Minibinder design against an Agrobacterium GIY-YIG nuclease family protein

The target was a GIY-YIG nuclease family protein from Agrobacterium.

Target sequence: MLAANDNIEKSAHAVYVVSDIEGKVTKIGRAYCPSSRLSRIQTGNPYELFLHRVFWVDRGRDAEDLERRSHELAASCGRLMGEWFACNVVQAHTLIVKVLDEMNIDYVAITPSTKGIEA

Starting binder sequence: QVVFFFYRIDEVTVRGGSSRFLYRPFRRIKADDDDRVISIVTDDGVEDFDFTSKKLVERILEFLEELA

Structure prediction before any mutation:
Amino acid sequence: MLAANDNIEKSAHAVYVVSDIEGKVTKIGRAYCPSSRLSRIQTGNPYELFLHRVFWVDRGRDAEDLERRSHELAASCGRLMGEWFACNVVQAHTLIVKVLDEMNIDYVAITPSTKGIEA
Amino acid sequence: QVVFFFYRIDEVTVRGGSSRFLYRPFRRIKADDDDRVISIVTDDGVEDFDFTSKKLVERILEFLEELA
């Protein structure tokens, strides 16, 4: 039993922005697999959560630095509980991009649709 | 080895080198981890972005498949 990919710790990682549909309060975190991380966060939350933003970077170390510095900026908006901040999604996006620009690194930012999927 | 659905993604921003590009709306994103290329397909055509890391492209591809 075991790890499927031994490169995960040093591989490309994402910093994500999670919130409910209204996007007024956000969790800023880091994950190799943001979709799996969202599922784990969701189990502790009675309201449906969404990946509002995902910022992919090449190195796990860069994702760690991005997350840490983004938390430092987000704390100015107000830290609520744990890694949840009184930043809305747009504010969180802006501060993360500001950090990315300061780090002068390449990235891909994806905004997944938050609309429910209906057949 | 690449299929992505524009209806699952509202927006993509790519920064490579000193350039930044915002794409919205678009038809699909393609990624080919063997070539380290992400392609944005729009009504006007295809724009390719080369990355130095196959792992970055690979992770993005896996993520896009999870969204589908």

All structures and effects on binding here were computed rather than measured, and may be mistaken.

The first step, R20W, was predicted to diminish binding. On the binder's third strand, Arg20 had formed a salt bridge with target Asp101. Tryptophan lay against target Val97 and Asp101 but offered no positive charge, and the added nonpolar contact apparently did not make up for the lost ion pair.

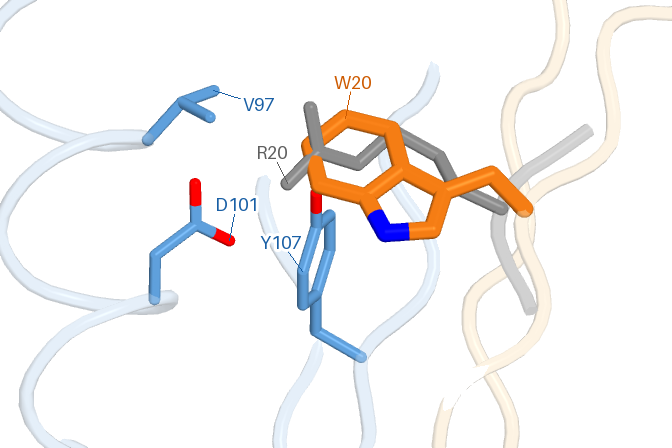
R20W beside target Val97, Asp101 and Tyr107, with the old side chain gray, the new one orange and target residues blue. Only one of the repeated predictions is pictured each time, with dashes for its possible hydrogen bonds; the text goes by what most predictions agree on, which may be fewer bonds.

R20L, E66F and L67A together were predicted to diminish binding sharply. The variant could not be placed reliably on the target. It gave up the Arg20 salt bridge and altered the end of the binder's helix, where Glu66 had hydrogen-bonded to target Ser35 and Leu67 had rested on target Pro112. Any of these could have mattered.

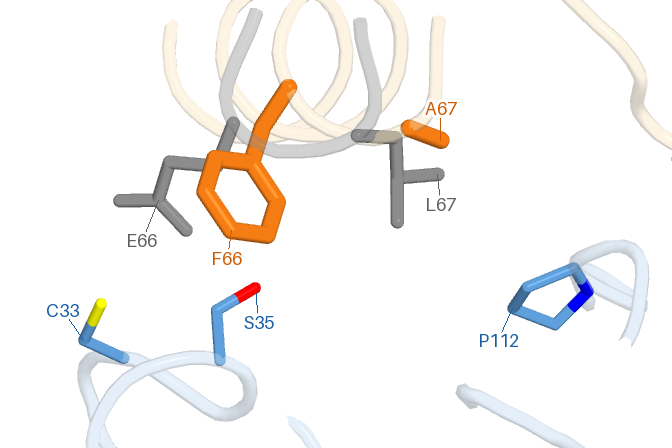
E66F and L67A near target Cys33, Ser35 and Pro112.

A large predicted drop in binding followed D10E, R59K and F63R, again without a trustworthy pose. Binder Asp10 had paired with the backbone of target Thr111, and Arg59, in the binder's helix, had lain against target Ala12, Tyr32 and Trp56. Nearby Phe63 had covered the target's Leu51, Val54, Trp56 and Ile110. Putting a charge on that hydrophobic patch was a plausible cause, though it was not tested alone.

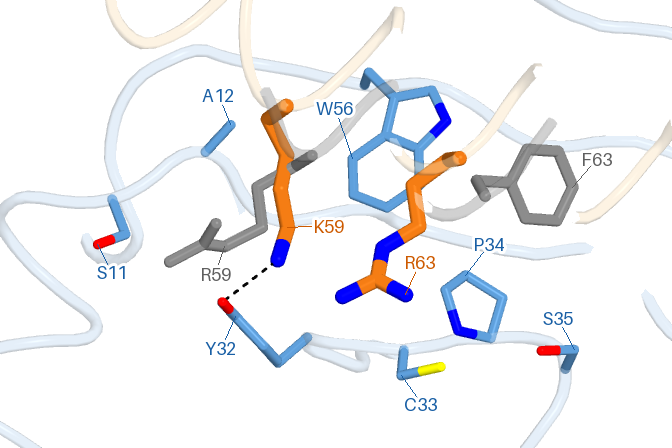
F63R and R59K near target Ala12, Tyr32, Pro34 and Trp56.

The next step, R8V, T13Q and K55S, was predicted to boost binding. On the binder's second strand, Gln13 kept threonine's backbone pairing with target Ala109 and reached farther, hydrogen-bonding to target His93 and Tyr107. In the helix, where lysine had only grazed target Ala12, Ser55 bonded to that residue's backbone and touched target Ser11. Binder Val8 retained a backbone bond to target Ser113 but lost arginine's contact with target Ile117. The new polar contacts may explain the gain, and this design became the current lead.

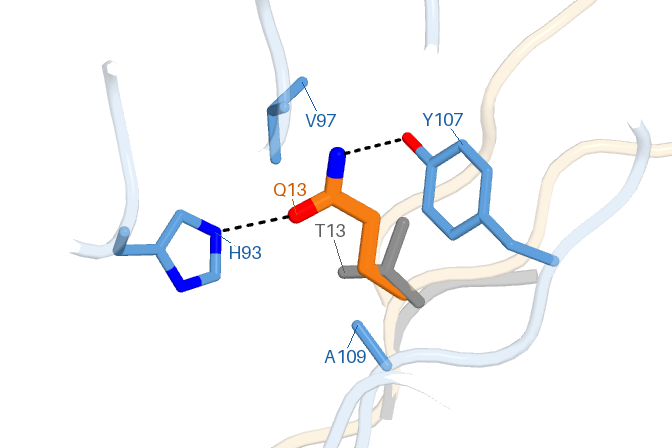
T13Q among target His93, Val97, Tyr107 and Ala109.

I9A, D10S and G16S were predicted to boost binding further and were carried forward. Binder Ala9, in the loop before the second strand, lost isoleucine's close fit against target Ile110. Binder Ser10 kept the backbone pairing with target Thr111 but shed aspartate's contacts with target Ser113, while Ser16, like glycine, only skimmed target Asp106. Binder Ser53 regained a hydrogen bond to target Asp58 that had lapsed in the previous step, but the contacts did not clearly explain the improvement.

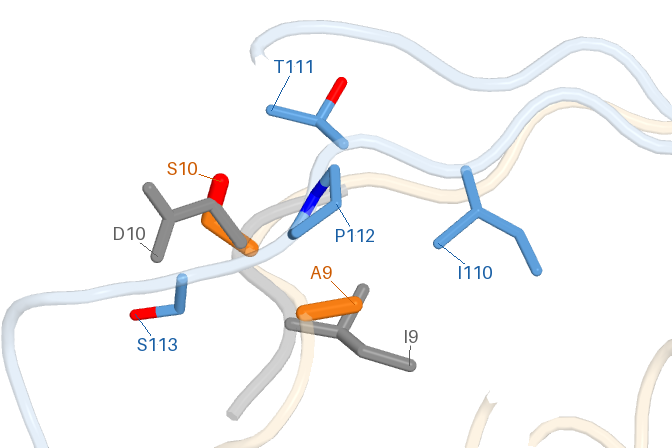
I9A and D10S along target Ile110, Thr111, Pro112 and Ser113.

With R20A, F51W and S53T, predicted binding diminished greatly and no dependable pose emerged. Alanine could not keep the salt bridge to target Asp101. Binder Phe51, on the sixth strand, had sat against target Val108, and loop residue Ser53 had bonded to target Asp58, so larger side chains there may also have crowded the interface.

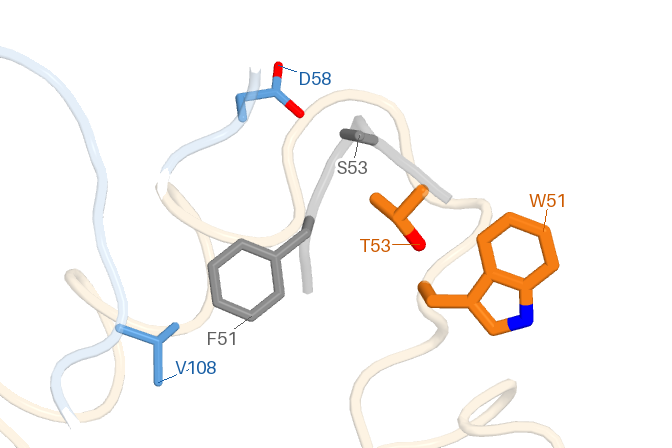
F51W and S53T near target Asp58 and Val108, with the variant laid onto the earlier design's pose.

E11Y, V12F and Q13M, all on the binder's second strand, were predicted to diminish binding considerably. The backbone pairing survived and side-chain contact grew: Tyr11 met target Thr111, Phe12 met target Val108 and Ile110, and Met13 met target Val97, Tyr107 and Ala109. Methionine lost glutamine's hydrogen bond to target His93, however, which may have outweighed the added packing.

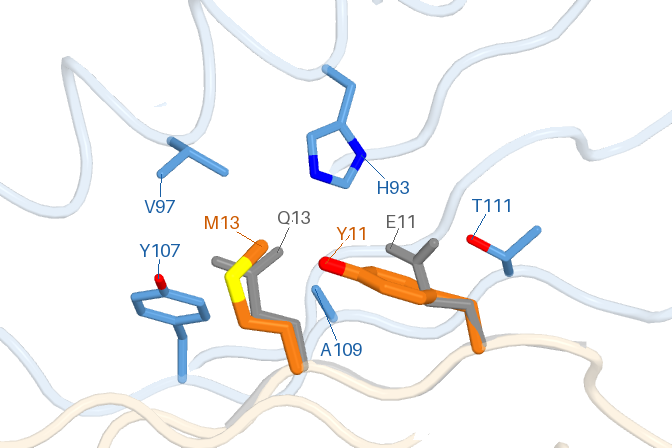
Q13M and E11Y beside target His93, Val97, Tyr107, Ala109 and Thr111.

For R15E, S16Y and R59N, the prediction was a steep fall in binding, with the binder's placement left uncertain. Binder Arg15 had made a salt bridge with target Asp101 and a hydrogen bond to target Asn104, and a glutamate near that aspartate would probably be repelled. Tyrosine added bulk near target Asp106, while asparagine was likely too short to span target Ala12, Tyr32 and Trp56 as binder Arg59 had.

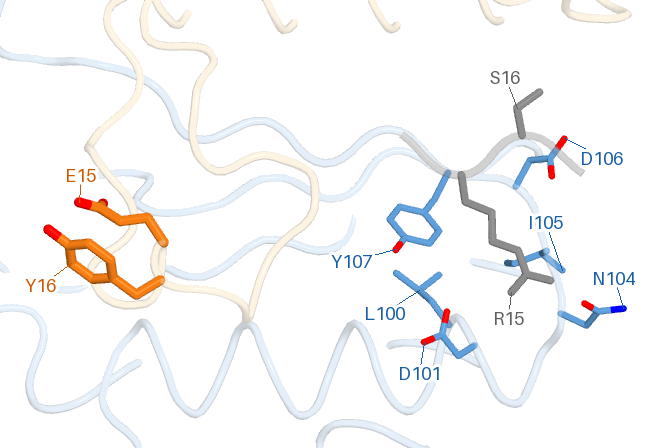
R15E and S16Y near target Asp101, Asn104, Asp106 and Tyr107, with the variant laid onto the earlier design's pose.

Y7W, S10V and V12I were predicted to diminish binding markedly. Binder Trp7 found no lasting contact, and Ile12 stayed as marginal as valine had been. Binder Val10 lost the backbone pairing with target Thr111, and Val8 lost its bond to target Ser113, suggesting that this end of the strand had loosened. Binder Gln13 also let go of target His93, and Arg15 switched its salt bridge from target Asp101 to Asp106.

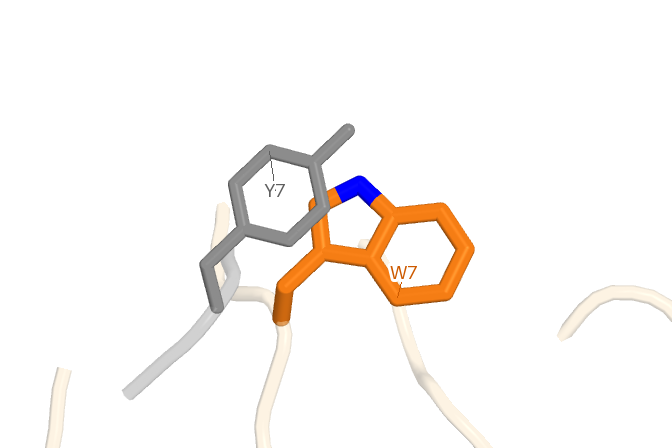
Y7W, with the old binder laid onto the new pose and no target residue close enough to be drawn.

The helix changes L64S, E66L and L67F were also predicted to diminish binding substantially. Binder Phe67 kept leucine's contact with target Pro112 and added target Ser35 and Leu51. But Leu66 could not make glutamate's hydrogen bond to target Ser35, and Ser64 lost a faint contact with target Ile110. The larger ring evidently did not offset the other effects.

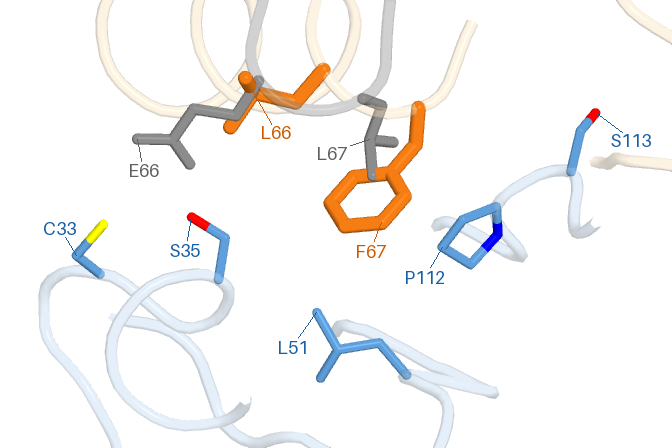
L67F and E66L near target Ser35, Leu51 and Pro112.

Predicted binding fell far below that of the current lead with V8Q, R20H and E66G. Binder Gln8 preserved the backbone bond to target Ser113. His20 reached target Asp101 with a hydrogen bond in place of the salt bridge, and Gly66 lost hold of target Ser35. Weaker polar anchoring may have been responsible, and glycine also tends to destabilize helices.

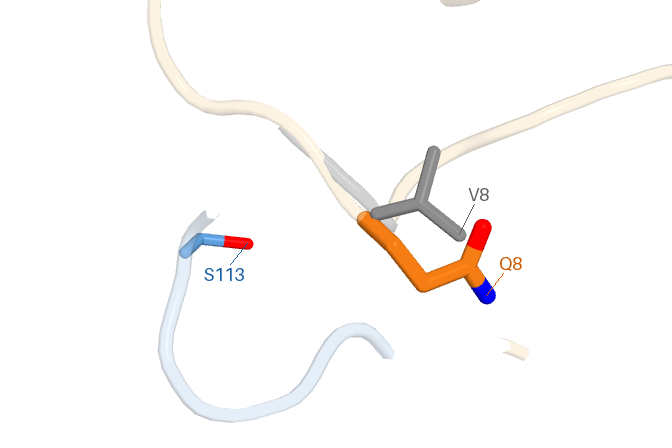
V8Q beside target Ser113.

G17V, S53E and R59E were predicted to diminish binding severely, leaving no credible pose. The backbone of binder Gly17 had bonded to target Asp106 from a loop that might not accommodate valine. Glu53 put a negative charge where serine had bonded to target Asp58. Glu59 replaced an arginine that had lain on target Trp56 and bonded to the backbone of target Tyr32. Their separate effects were unknown.

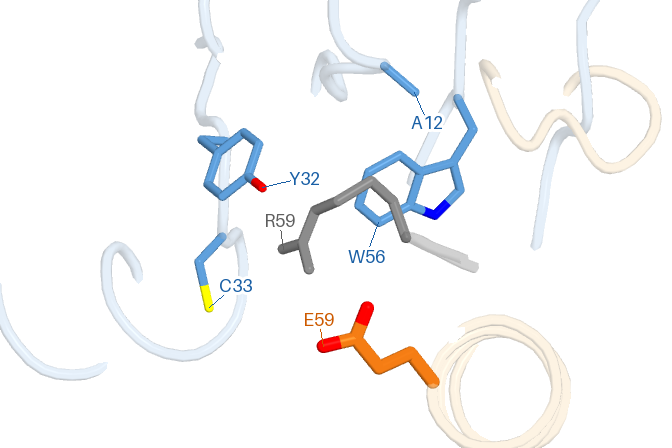
R59E near target Ala12, Tyr32, Cys33 and Trp56, with the variant laid onto the earlier design's pose.

On its own, V14L was predicted to diminish binding. This second-strand valine had only brushed target Tyr107 and Val108, and leucine pressed more closely on Val108. Next door, however, binder Arg15 lost its salt bridge to target Asp101. The longer side chain may have shifted the strand enough to cost more than it added.

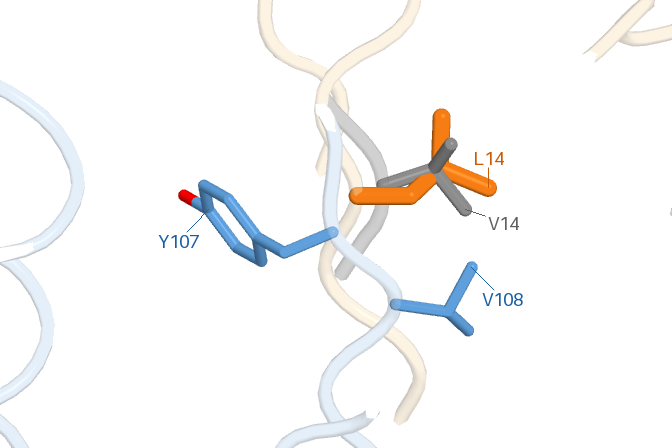
V14L beside target Tyr107 and Val108.

Q13E was predicted to boost binding, and the variant became the current lead. Binder Glu13 kept the backbone pairing with target Ala109 and the hydrogen bond to target His93, and it also bonded to and lay against target Tyr107. Binder Val14 settled onto target Val108. Glutamine had reached Tyr107 in some models too, so the advantage may have come from the carboxylate being a stronger hydrogen-bond acceptor.

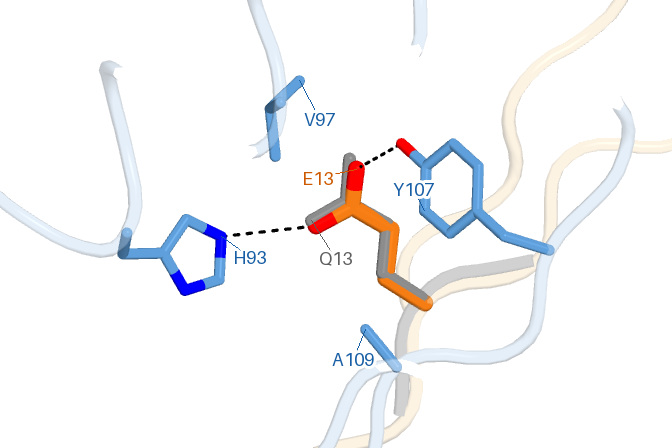
Q13E among target His93, Val97, Tyr107 and Ala109.

Combining E13Q with S39T and I40V was predicted to diminish binding greatly. Binder Gln13 made the same contacts as glutamate, and positions 39 and 40, on the binder's fifth strand, stayed clear of the target. Loss of the charge or a disturbance within the binder's fold could have contributed, but the contacts did not account for so large a drop.

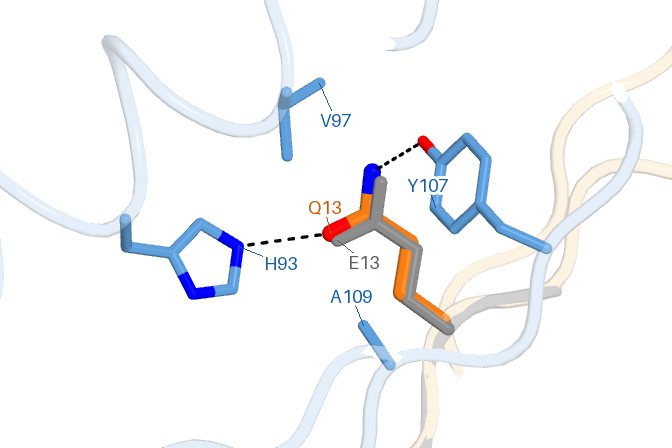
E13Q beside target His93, Val97, Tyr107 and Ala109.

A9I, R20H and L56Y brought a large predicted loss of binding. Binder Ile9 regained contact with target Ile110. In the helix, Tyr56 kept leucine's contacts, touched target Asp58 and bonded to the backbone of target Trp56 and Val108. Meanwhile His20 traded the salt bridge with target Asp101 for a hydrogen bond, and binder Ser55 came away from target Ser11 and Ala12. Those losses may have outweighed the gains.

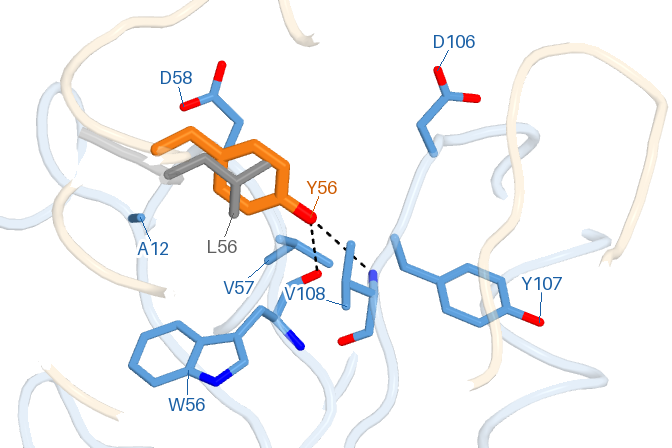
L56Y near target Ala12, Trp56, Val57, Asp58 and Val108.

E13Q, V37I and I60V were predicted to diminish binding sharply. Binder Gln13 again matched glutamate's contacts, and Ile37, on the fifth strand, lay away from the target. In the helix, Val60 still touched target Trp56 and Val108, though it may have filled the space less well than isoleucine. Binder Val14 slipped off target Val108.

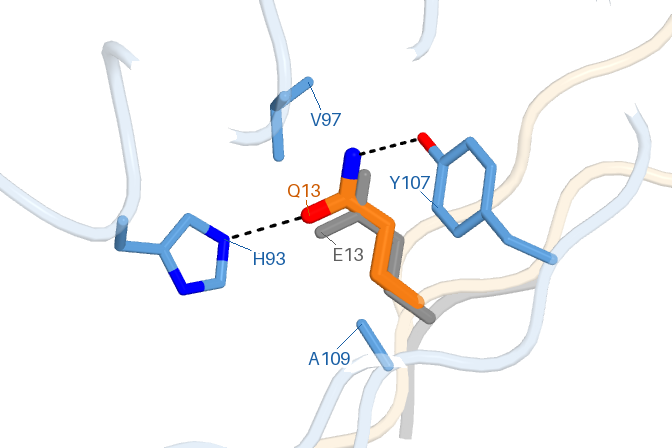
E13Q with target His93, Val97, Tyr107 and Ala109.

With Y7N, E13Q and I60V, predicted binding also diminished, though by less. Like tyrosine, Asn7 in the binder's loop only grazed target Ser113, and the other contacts shifted as in the preceding step. The two variants differed only at binder positions 7 and 37, and their contacts did not explain the gap between them.

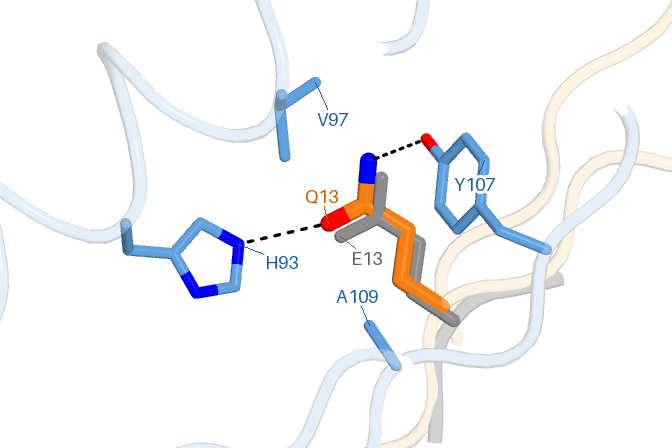
E13Q near target His93, Val97, Tyr107 and Ala109.

The best design overall came from the Q13E step and differed from the start by R8V, I9A, D10S, T13E, G16S and K55S. It was predicted to bind far better than the starting binder, with a confidently modelled interface.

Final binder sequence: QVVFFFYVASEVEVRSGSSRFLYRPFRRIKADDDDRVISIVTDDGVEDFDFTSKSLVERILEFLEELA

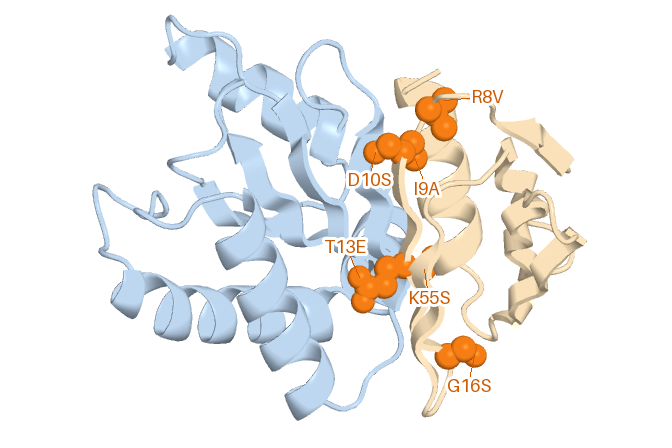
The final complex, with the target pale blue, the binder pale orange and side chains that differ from the start as orange spheres.

The predictions favored a binder whose residues 8 to 15 paired through the backbone with the target's Tyr107 to Ser113 stretch. Along it, they favored glutamate at binder position 13 for target His93 and Tyr107, and valine over leucine at 14. Small residues at 9 and 10 did well, although they were never tested alone. Arginines at binder positions 15 and 20 supplied salt bridges to target Asp101, and every variant that replaced either fared worse.

On the helix side, the favored design covered the hydrophobic surface around target Trp56, Val108 and Ile110 with binder Phe51, Leu56, Ile60 and Phe63, and the long side chain of Arg59, with Leu67 on target Pro112. Binder Ser53, Ser55 and Glu66 made hydrogen bonds around the rim. Mostly on the evidence of combined changes, the predictions argued against putting charge on that hydrophobic surface, placing acids beside target Asp58 or Asp101, and adding bulk at the expense of a salt bridge or hydrogen bond.